# Tuning an antibody Fv against a Roadblock/LAMTOR2 domain protein

The starting design is an antibody Fv that sits, mainly through VH, on a Roadblock/LAMTOR2 domain-containing protein from Chloroflexota.

Target: MLIVYNNGKDNIINSEGDMENTTRYRSEQLEKTLRTLHAAVPGVKASVVVNLDGLLVSSYPSTGEDEEAHQNPTSSPQVAAMSATLVGLAIRVMKRLEQGDMKRLLIESEKGQMLAYLAGESLLAVLLENDAQLGKVIYAASRATMDIKRILGFEEEKPKIEEGDSLNAPNL

Starting design: VH: QITLKESGPTLVKPTQTLTLTCTFSGFGALFELVRVSWIRQPPGKALEWLALIGQYDKKYNNPSLKSRLTVTKDTSKNQVVLTMTNMDPVDTATYYCARIQGRYYFAYWGQGTLVTVSS VL: DIQMTQSPSSLSTSVGDRVTITCRASQGISKYLAWYQQKPGKAPKLLIYEASSLASGVASRFSGSGSGTDFTFTISSLQPEDVATYFCQQHRIPHSTFGQGTKLEIK

Predicted complex (target, then binder):
């Protein structure tokens, strides 16, 4: 399902008679990514993926069409829109202060924390318990953003491939 | 709902510089991250991609027109601006802006603006 | 440049008929082929992306298939409102390239 630049190896989809199913299940793939994030780190209460328009794309715990938003407060349409607004403002502030690209936004409150990441043409917002180990969450969320970018088909505009970068595995 | 609209002159003389503005309506706070292409269509001919501006002002121009094209983004106005120098009658076309999605496909287009280049 | 060759250039058929349009890329583009509908005086409308994925709000009679270099667009049962020009587009790389179009008319 992923096109991987892997020394000339291609992944070919045979879609004879099967036309749209792979794209209809992208929201399920995103939910699996969020579920993996929750499993990797204790203290993650809820998470969402929100698109550039401020609209909910995926959430965990799931809040299907018939479920009420209060079961997962991060999945409410209003919270998704507010998260996009906060991240948009943060980007503008850091640009005005000439500090470069935003890496993450953290909000700490009496009963919990919210961590937001950019994931290509979307954002990942994660609601955390007070005692969550932030370093572990940052690592797991960073991995989740890579999966979200791949699932949503976002690829950054890259220059031509340079020798030495063909593995895309920098030691950082 | 998000809409795009091109604005600018509809008639320019040969050698003049064309400036077109694409304005997004209904777009929220994340405009800094939006990616936009400019695409033109000469009357009765195929669409031709001109240039794009991506996240954080990353830019790519069609190599056949590279030195003639400048694209900029103004996030305070939700606008993207195309400048094309040294216009020639062969540049007569309908000019579109389109939002880039995923891996370079376009679900959102402006209505287009016909630009005629003649004496 | 990745050149896109579309066939046929025009097509005239009856309401209810199955319509097939093909598009060939000059080099491999994996699944990254889109199809657009364009009516006179209007901007293109996205129908299909990634060869077979139906865009939001598009009728299910439209479909696409293929990968690599050879792609097919199908209208299962032609409707009067489907009179338009149809274009393919490779969307694998930033330098988008488009087919020359297929003009579809009703007999």
């Amino acid at each position: 399902m992923l096109i991987v630049y892997n020394n000339g190896k291609d992944n070919i989809i045979n879609s004879e008679g099967d036309m749209e199913n792979t794209t209809r299940y992208r929201s399920e793939q995103l939910e699996k990514t969020l579920r993996t994030l929750h499993a990797a780190v204790p203290g993650v209460k809820a998470s969402v993926v929100v698109n550039l328009d401020g609209l909910l794309v995926s959430s965990y715990p799931s809040t299907g069409e018939d479920e009420e938003a209060h079961q997962n407060p991060t999945s409410s349409p209003q919270v998704a829109a507010m998260s996009a607004t906060l991240v948009g403002l943060a980007i503008r502030v850091m640009k005005r202060l000439e500090q470069g690209d935003m890496k993450r936004l953290l909000i700490e409150s009496e009963k919990g924390q919210m961590l937001a990441y950019l994931a290509g043409e979307s954002l990942l917002a994660v609601l955390l318990e007070n005692d969550a180990q932030l370093g572990k969450v940052i690592y797991a969320a960073s991995r989740a953003t890579m999966d979200i970018k791949r699932i949503l088909g976002f690829e950054e505009e890259k220059p031509k491939i340079e020798e030495g970068d063909s593995l895309n595995a920098p030691n950082l | 709902q998000i809409t795009l609209k091109e604005s600018g002159p509809t008639l320019v003389k040969p050698t003049q510089t064309l400036t077109l503005t694409c304005t997004f309506s209904g777009f929220g706070a994340l405009f800094e991250l939006v990616r936009v292409s400019w695409i033109r269509q000469p009357p009765g001919k195929a669409l031709e991609w001109l240039a794009l501006i991506g996240q954080y002002d990353k830019k790519y121009n069609n190599p056949s027109l590279k030195s003639r094209l400048t694209v900029t983004k103004d996030t305070s106005k939700n606008q993207v601006v195309l400048t094309m120098t040294n216009m020639d009658p062969v540049d007569t076309a309908t000019y579109y802006c389109a939002r880039i999605q995923g891996r370079y496909y376009f679900a959102y287009w402006g209505q287009g603006t016909l630009v005629t280049v003649s004496s | 440049d990745i050149q896109m060759t579309q066939s046929p250039s025009s097509l005239s058929t009856s309401v209810g008929d199955r319509v097939t349009i093909t598009c060939r890329a000059s080099q491999g583009i994996s699944k990254y082929l889109a199809w657009y509908q364009q009516k006179p005086g209007k901007a293109p409308k996205l129908l299909i992306y990634e060869a077979s994925s139906l865009a939001s709000g598009v009728a299910s009679r439209f479909s696409g298939s293929g990968s690599g270099t050879d792609f097919t667009f199908t209208i299962s049962s032609l409707q009067p409102e489907d009179v338009a020009t149809y274009f393919c587009q490779q969307h694998r790389i930033p330098h988008s390239t488009f087919g020359q179009g297929t003009k579809l008319e009703i007999k």

All structures are models, and the outcomes are computed from them rather than measured. Numbering is sequential along each chain.

In CDR-H1, VH L30 and L33 cover a hydrophobic patch formed by target L52, A84, V87, I91 and L118. Around it, VH E32, R35 and R99 form salt bridges with target K95, E121 and D53, respectively, while VL E50 pairs with target R26. This design begins as the current lead.

## Trial 1: VH Y56N + VH Y108H + VL S30Q

Predicted binding is reduced. Only VH Y56 has a steady contact beforehand, against target D101, so losing its ring may matter. The variant cannot be placed reliably, leaving the cause uncertain.

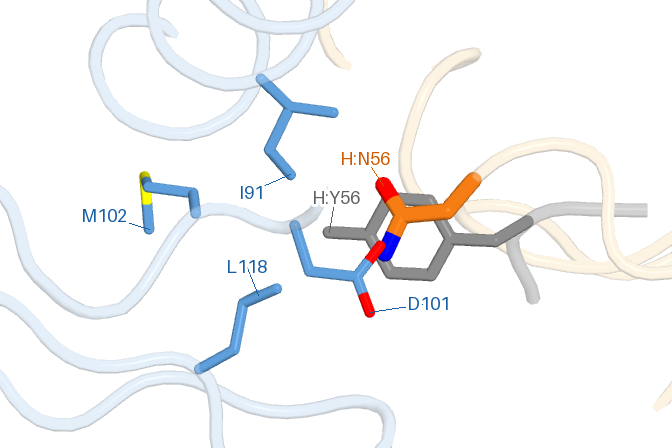
VH Y56N near target I91, D101 and L118, with the old side chain gray, the new one orange and target residues blue. Dashes in these pictures mark polar contacts in a single prediction; the text follows the consensus of the predictions, so the two can differ.

## Trial 2: VH E32P + VL R92D + VL I93T + VL P94A

This set improves predicted binding and becomes the current lead. VH position 32 gives up its salt bridge to target K95, and the proline rests against target I91 and R92. The pose shifts, and the VH A29 backbone gains a hydrogen bond to target R92. Proline may steady the loop, but its effect is not separated from the VL substitutions, which at most graze the target.

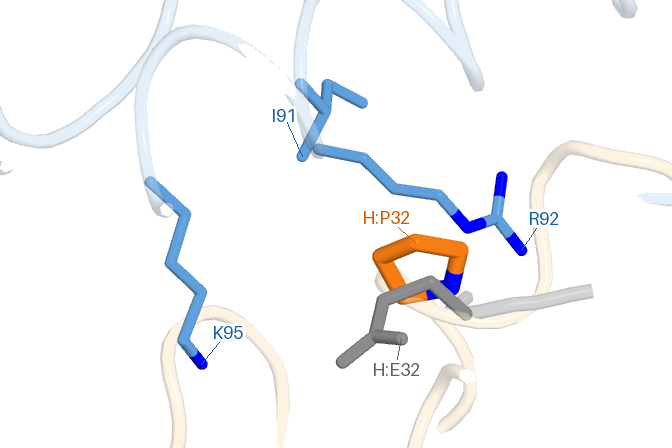
VH E32P beside target I91, R92 and K95.

## Trial 3: VH R35N + VH Y56M + VL L54F

Predicted binding drops sharply. Short, neutral asparagine cannot replace the salt bridge from VH R35 to target E121, and the VH Y56 ring beside target D101 goes too. Either could contribute, though there is no dependable pose to inspect.

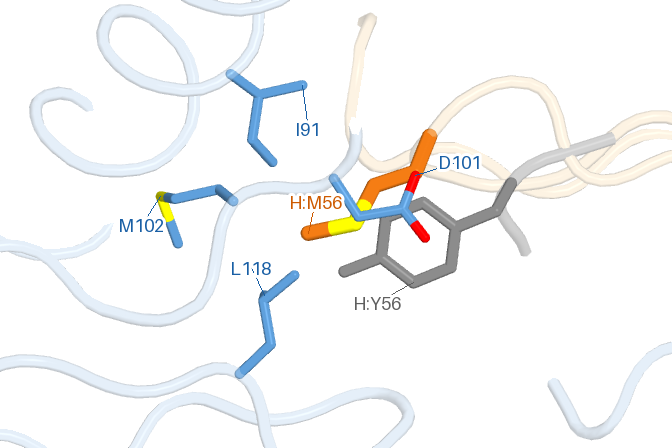
VH Y56M near target I91, D101 and L118.

## Trial 4: VH D57P + VH K59M + VH N61S

The result is a large reduction in predicted binding. In the current lead, VH D57 pairs with target K95 and VH K59 brushes target L167. Proline removes that pairing and may distort CDR-H2, but the variant's placement is unresolved.

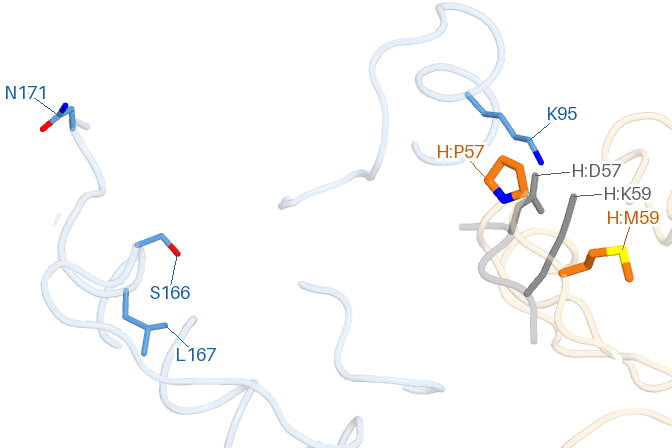
VH D57P + VH K59M near target K95 and L167.

## Trial 5: VH L30V + VH Y56W + VH Y104R + VL L54H

Predicted binding is strongly reduced despite new contacts. VH W56 reaches target I91 and L118, VH R104 pairs with target E155, and VL H54 meets target M19. However, the pose shifts and the shorter VH V30 loses target V87, suggesting that filling the hydrophobic patch may matter more.

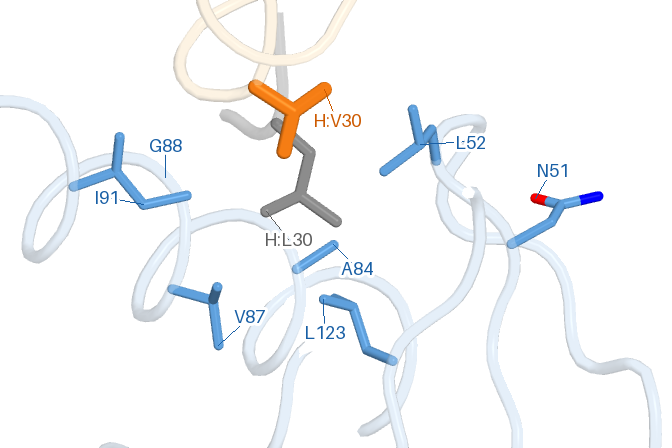
VH L30V among target L52, A84 and V87.

## Trial 6: VH L30F + VH N61L + VH R99Y + VL S52L

Predicted binding falls steeply, and no reliable pose emerges. Phenylalanine may fit poorly where VH L30 nestles among target L52, A84 and V87. Tyrosine also lacks the charge that pairs VH R99 with target D53.

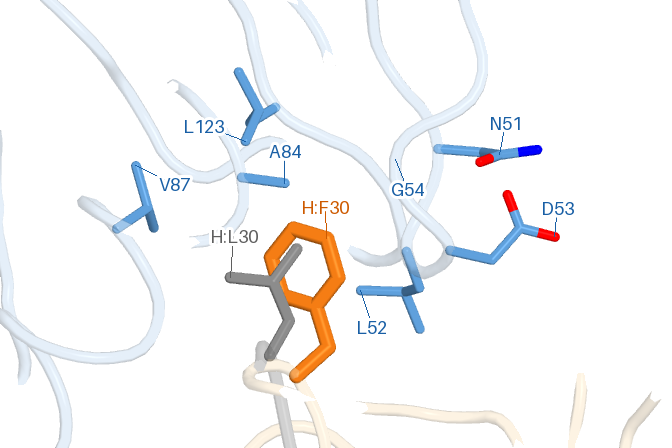
VH L30F near target L52, A84 and V87.

## Trial 7: VH L33M + VH D57E + VH Q101N + VL T93H

Predicted binding is essentially unchanged, so the current lead stays. VH M33 covers target L52, I91 and L118 as leucine does, and VH E57 keeps the salt bridge to target K95. Conserved chemistry probably explains the tolerance, and the other two positions have little contact to lose.

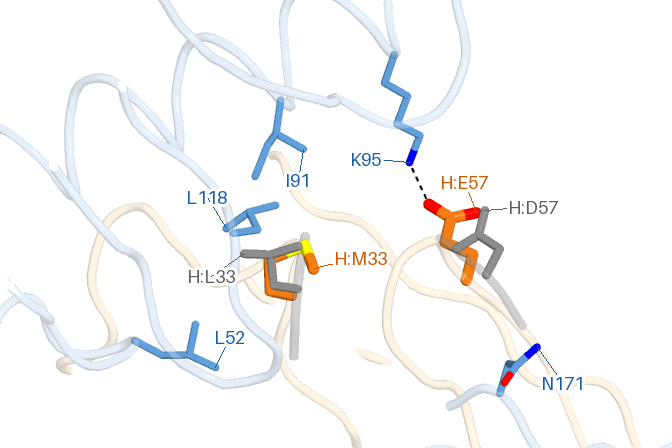
VH L33M + VH D57E near target L52, I91, K95 and L118.

## Trial 8: VH L30Y + VH N61S + VL D92E + VL T93I

This combination greatly reduces predicted binding. Of the replaced residues, only VH L30 is firmly engaged, and a bulky, more polar tyrosine may not suit its hydrophobic site. Without a trustworthy pose, that remains an inference.

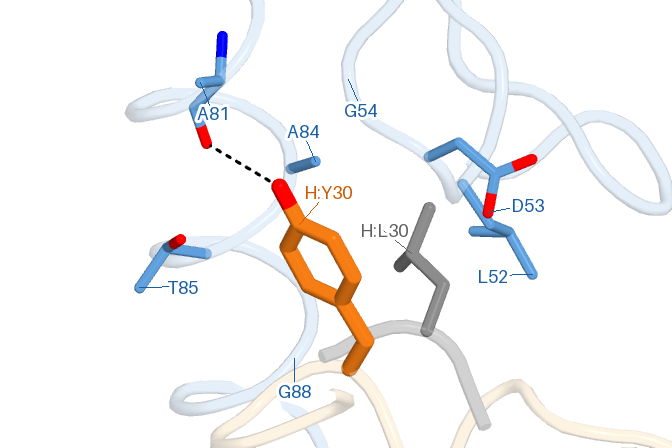
VH L30Y near target L52, A84 and T85.

## Trial 9: VH G28V + VH Y56R + VH Y108R

Predicted binding is greatly improved, and all three substitutions carry forward into the current lead. VH R56 still lies against target D101 but adds salt bridges to it and to target E156. VH R108 pairs with target D53, where tyrosine has no steady contact, and the VH V28 backbone gains a hydrogen bond to target R92.

As the pose shifts, the VH I2 backbone hydrogen-bonds to target D53, VH F27 moves from target L52 to D53 and G54, and VH D57 loses its salt bridge to target K95. Matching the acidic rim with arginines is a plausible reason for the gain, though no substitution is tested alone.

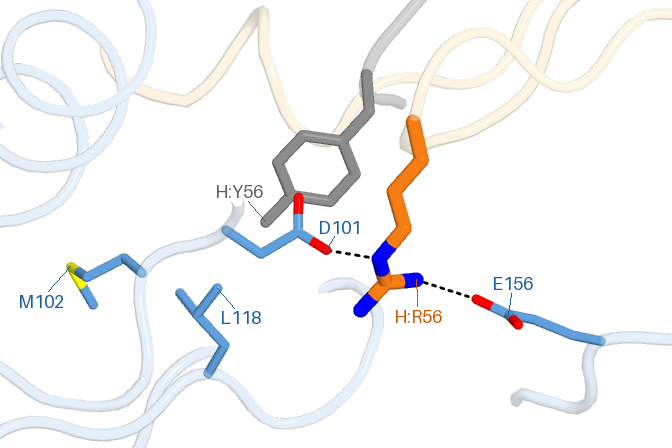
VH Y56R near target D101, L118 and E156.

## Trial 10: VH P32D + VH R56N + VH R108Y

A large loss of predicted binding follows. VH N56 offers only a hydrogen bond to target D101, and VH Y108 lets go of target D53. VH D32 and D57 pair with target K95, which apparently cannot make up for the lost arginine salt bridges.

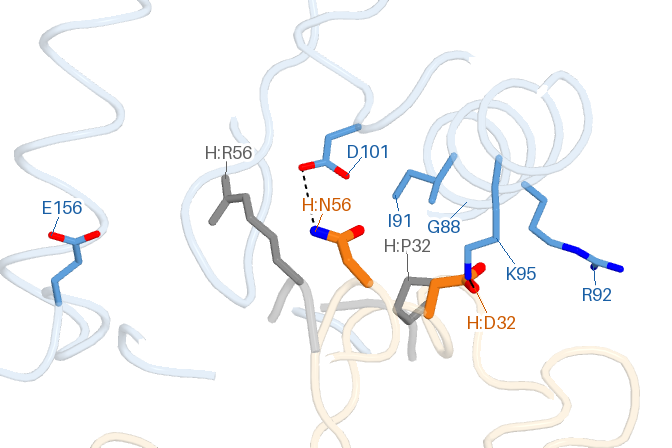
VH P32D + VH R56N near target I91, K95, D101 and E156.

## Trial 11: VH V28F + VH R56Y + VL D92Y + VL A94P

Here predicted binding is reduced. VH F28 keeps the backbone hydrogen bond to target R92 and adds contact with target L52. VH Y56 hydrogen-bonds to the target M102 backbone but forfeits the salt bridges to target D101 and E156, a likely cost.

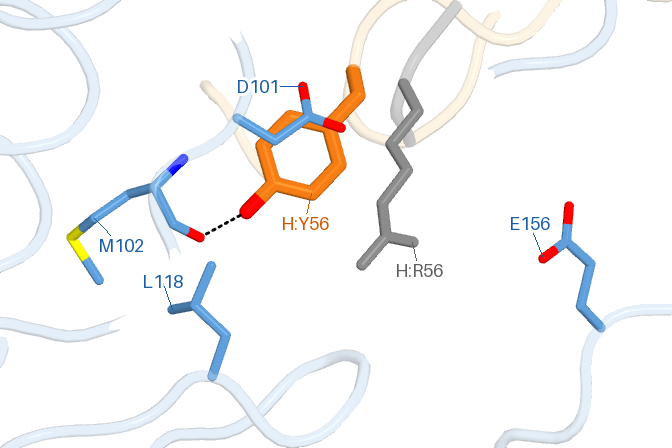
VH R56Y near target D101, M102 and E156.

## Trial 12: VH D57T + VH R99Y + VH R108N

Predicted binding is much weaker. Both arginine salt bridges to target D53 disappear: VH Y99 leans on target L52 instead, and VH N108 finds no steady partner. VH R56 also loses target E156. The added packing seems a poor exchange for charge pairing.

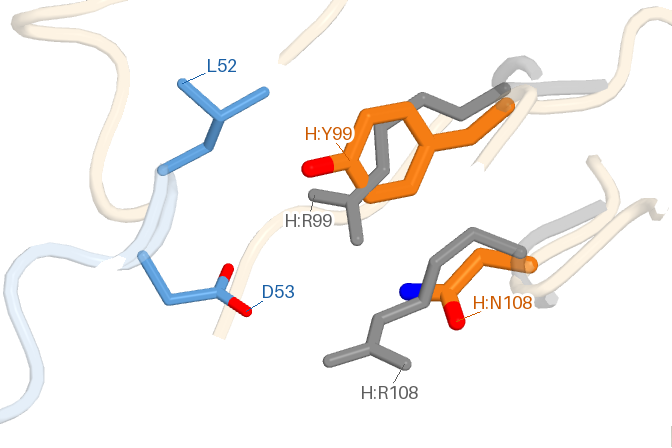
VH R99Y + VH R108N beside target L52 and D53.

## Trial 13: VH R99V + VH R103E + VL S30W + VL S52M

These substitutions reduce predicted binding. VH V99 no longer reaches target D53, and VH R103E turns a salt bridge with target E155 into a close approach of negative charges. Both plausibly hurt, while the VL substitutions add little contact.

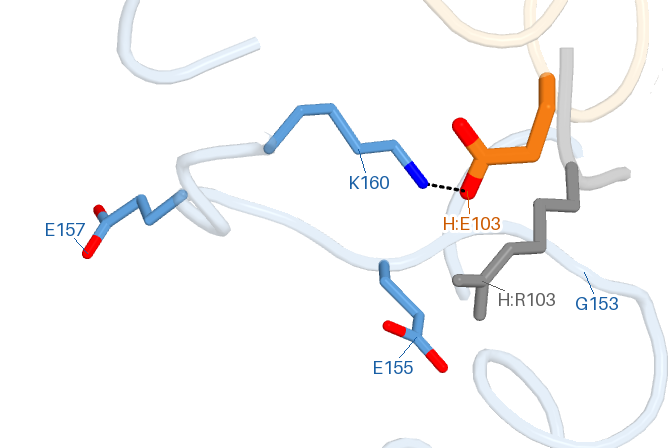
VH R103E near target E155, E157 and K160.

## Trial 14: VH V28F + VH P32E + VH R56F

Predicted binding declines sharply. VH F56 spreads over target I91, D101, M102 and L118 but cannot form salt bridges. VH E32 pairs with target R92, while VH position 28 loses its backbone hydrogen bond there. Aromatic packing again appears not to replace the arginine's charge.

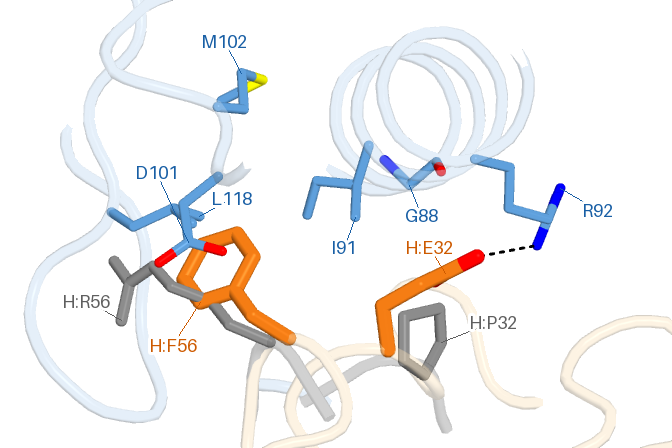
VH R56F + VH P32E near target I91, R92 and D101, with the old binder superimposed on the new pose.

## Trial 15: VH L30I + VH L33H + VH R56F + VH R99Y

The variant shows greatly reduced predicted binding. It alters both leucines on the hydrophobic patch and removes arginines paired with target D53, D101 and E156. With its placement uncertain, these effects cannot be untangled.

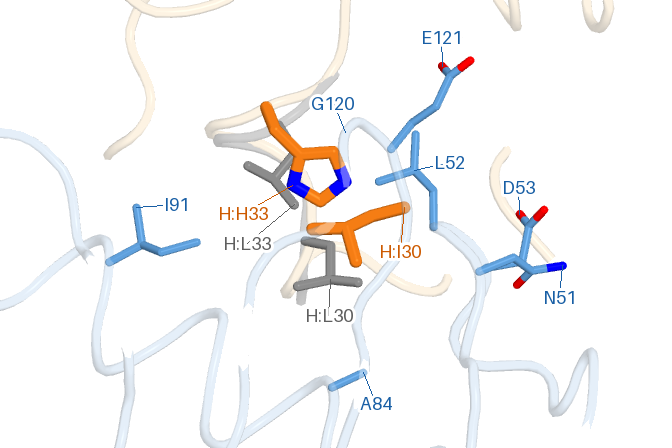
VH L33H + VH L30I near target L52, A84 and I91, with the variant superimposed on the earlier pose.

## Trial 16: VH V28G + VH P32E + VL A94P

These reversions strongly reduce predicted binding, even with VH R56 and R108 retained. VH G28 loses the backbone hydrogen bond to target R92, and VH E32 trades target R92 for K95. VH I2 and F27 also lose their contacts with target D53. The shape of CDR-H1 may therefore matter alongside charge.

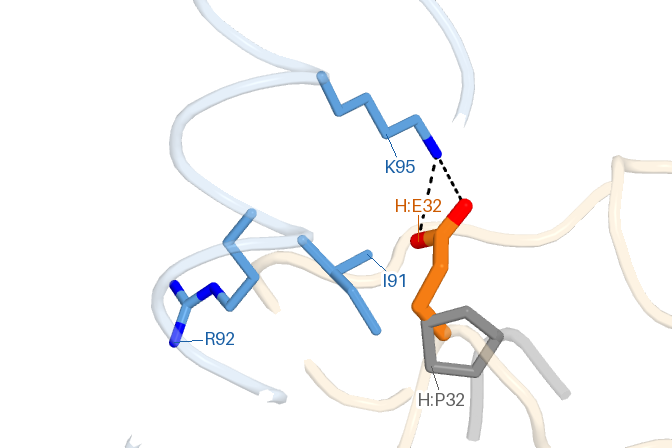
VH P32E beside target I91, R92 and K95.

## Trial 17: VH R56Y + VH F106L + VL A94V

Predicted binding is far lower. VH Y56 stays against target D101 without the salt bridges, and the shifted pose costs the VH I2 and F27 contacts with target D53. VL V94 meets target E157. Lost charge is a likely cause, though VH F106L could act indirectly.

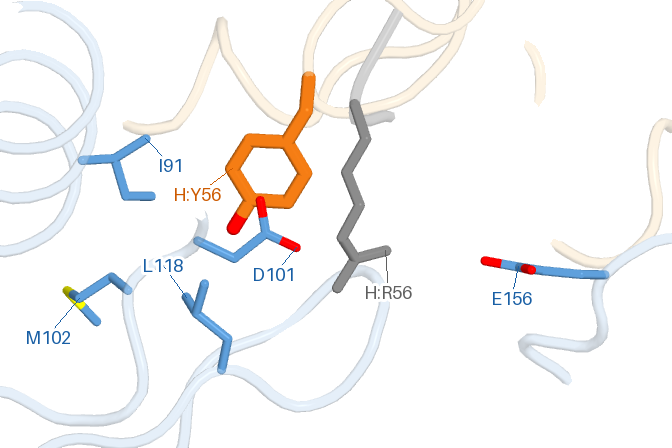
VH R56Y near target I91, D101 and E156.

## The best design and what the target wants

The best design comes from trial 9, with predicted binding greatly improved over the start and a confidently modelled interface. It carries VH G28V + E32P + Y56R + Y108R and VL R92D + I93T + P94A.

Final design: VH: QITLKESGPTLVKPTQTLTLTCTFSGFVALFPLVRVSWIRQPPGKALEWLALIGQRDKKYNNPSLKSRLTVTKDTSKNQVVLTMTNMDPVDTATYYCARIQGRYYFARWGQGTLVTVSS VL: DIQMTQSPSSLSTSVGDRVTITCRASQGISKYLAWYQQKPGKAPKLLIYEASSLASGVASRFSGSGSGTDFTFTISSLQPEDVATYFCQQHDTAHSTFGQGTKLEIK

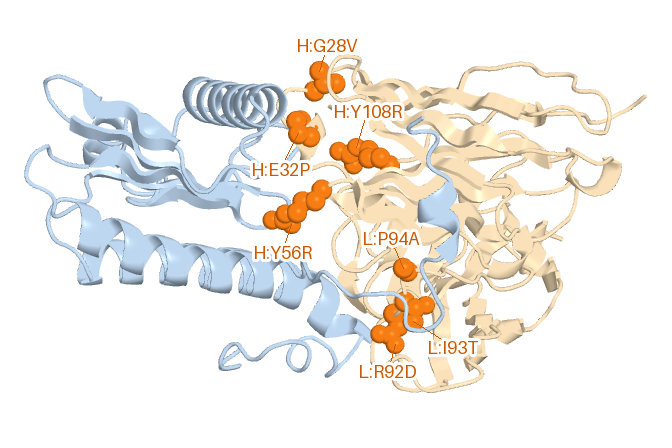
The final complex, with the target pale blue, the binder pale orange and side chains that differ from the start as orange spheres.

The predictions favor a hydrophobic center in CDR-H1: leucine at VH 30 and leucine or methionine at VH 33, covering target L52, A84, V87, I91 and L118. Beside them, they favor VH V28 and P32, in a loop whose backbone hydrogen-bonds to target R92.

Around that center, they favor arginines facing the target's acids. VH R35 meets target E121, VH R56 meets target D101 and E156, VH R103 meets target E155, and VH R99 and R108 share target D53. VL plays a smaller part, with its Y49 and E50 engaging target R26.

The predictions argue against shrinking VH 30 or making it aromatic, returning an acid to VH 32, and exchanging the interface arginines for neutral or acidic residues, even when that adds packing. Because every trial combines substitutions, these preferences are inferred from patterns across variants.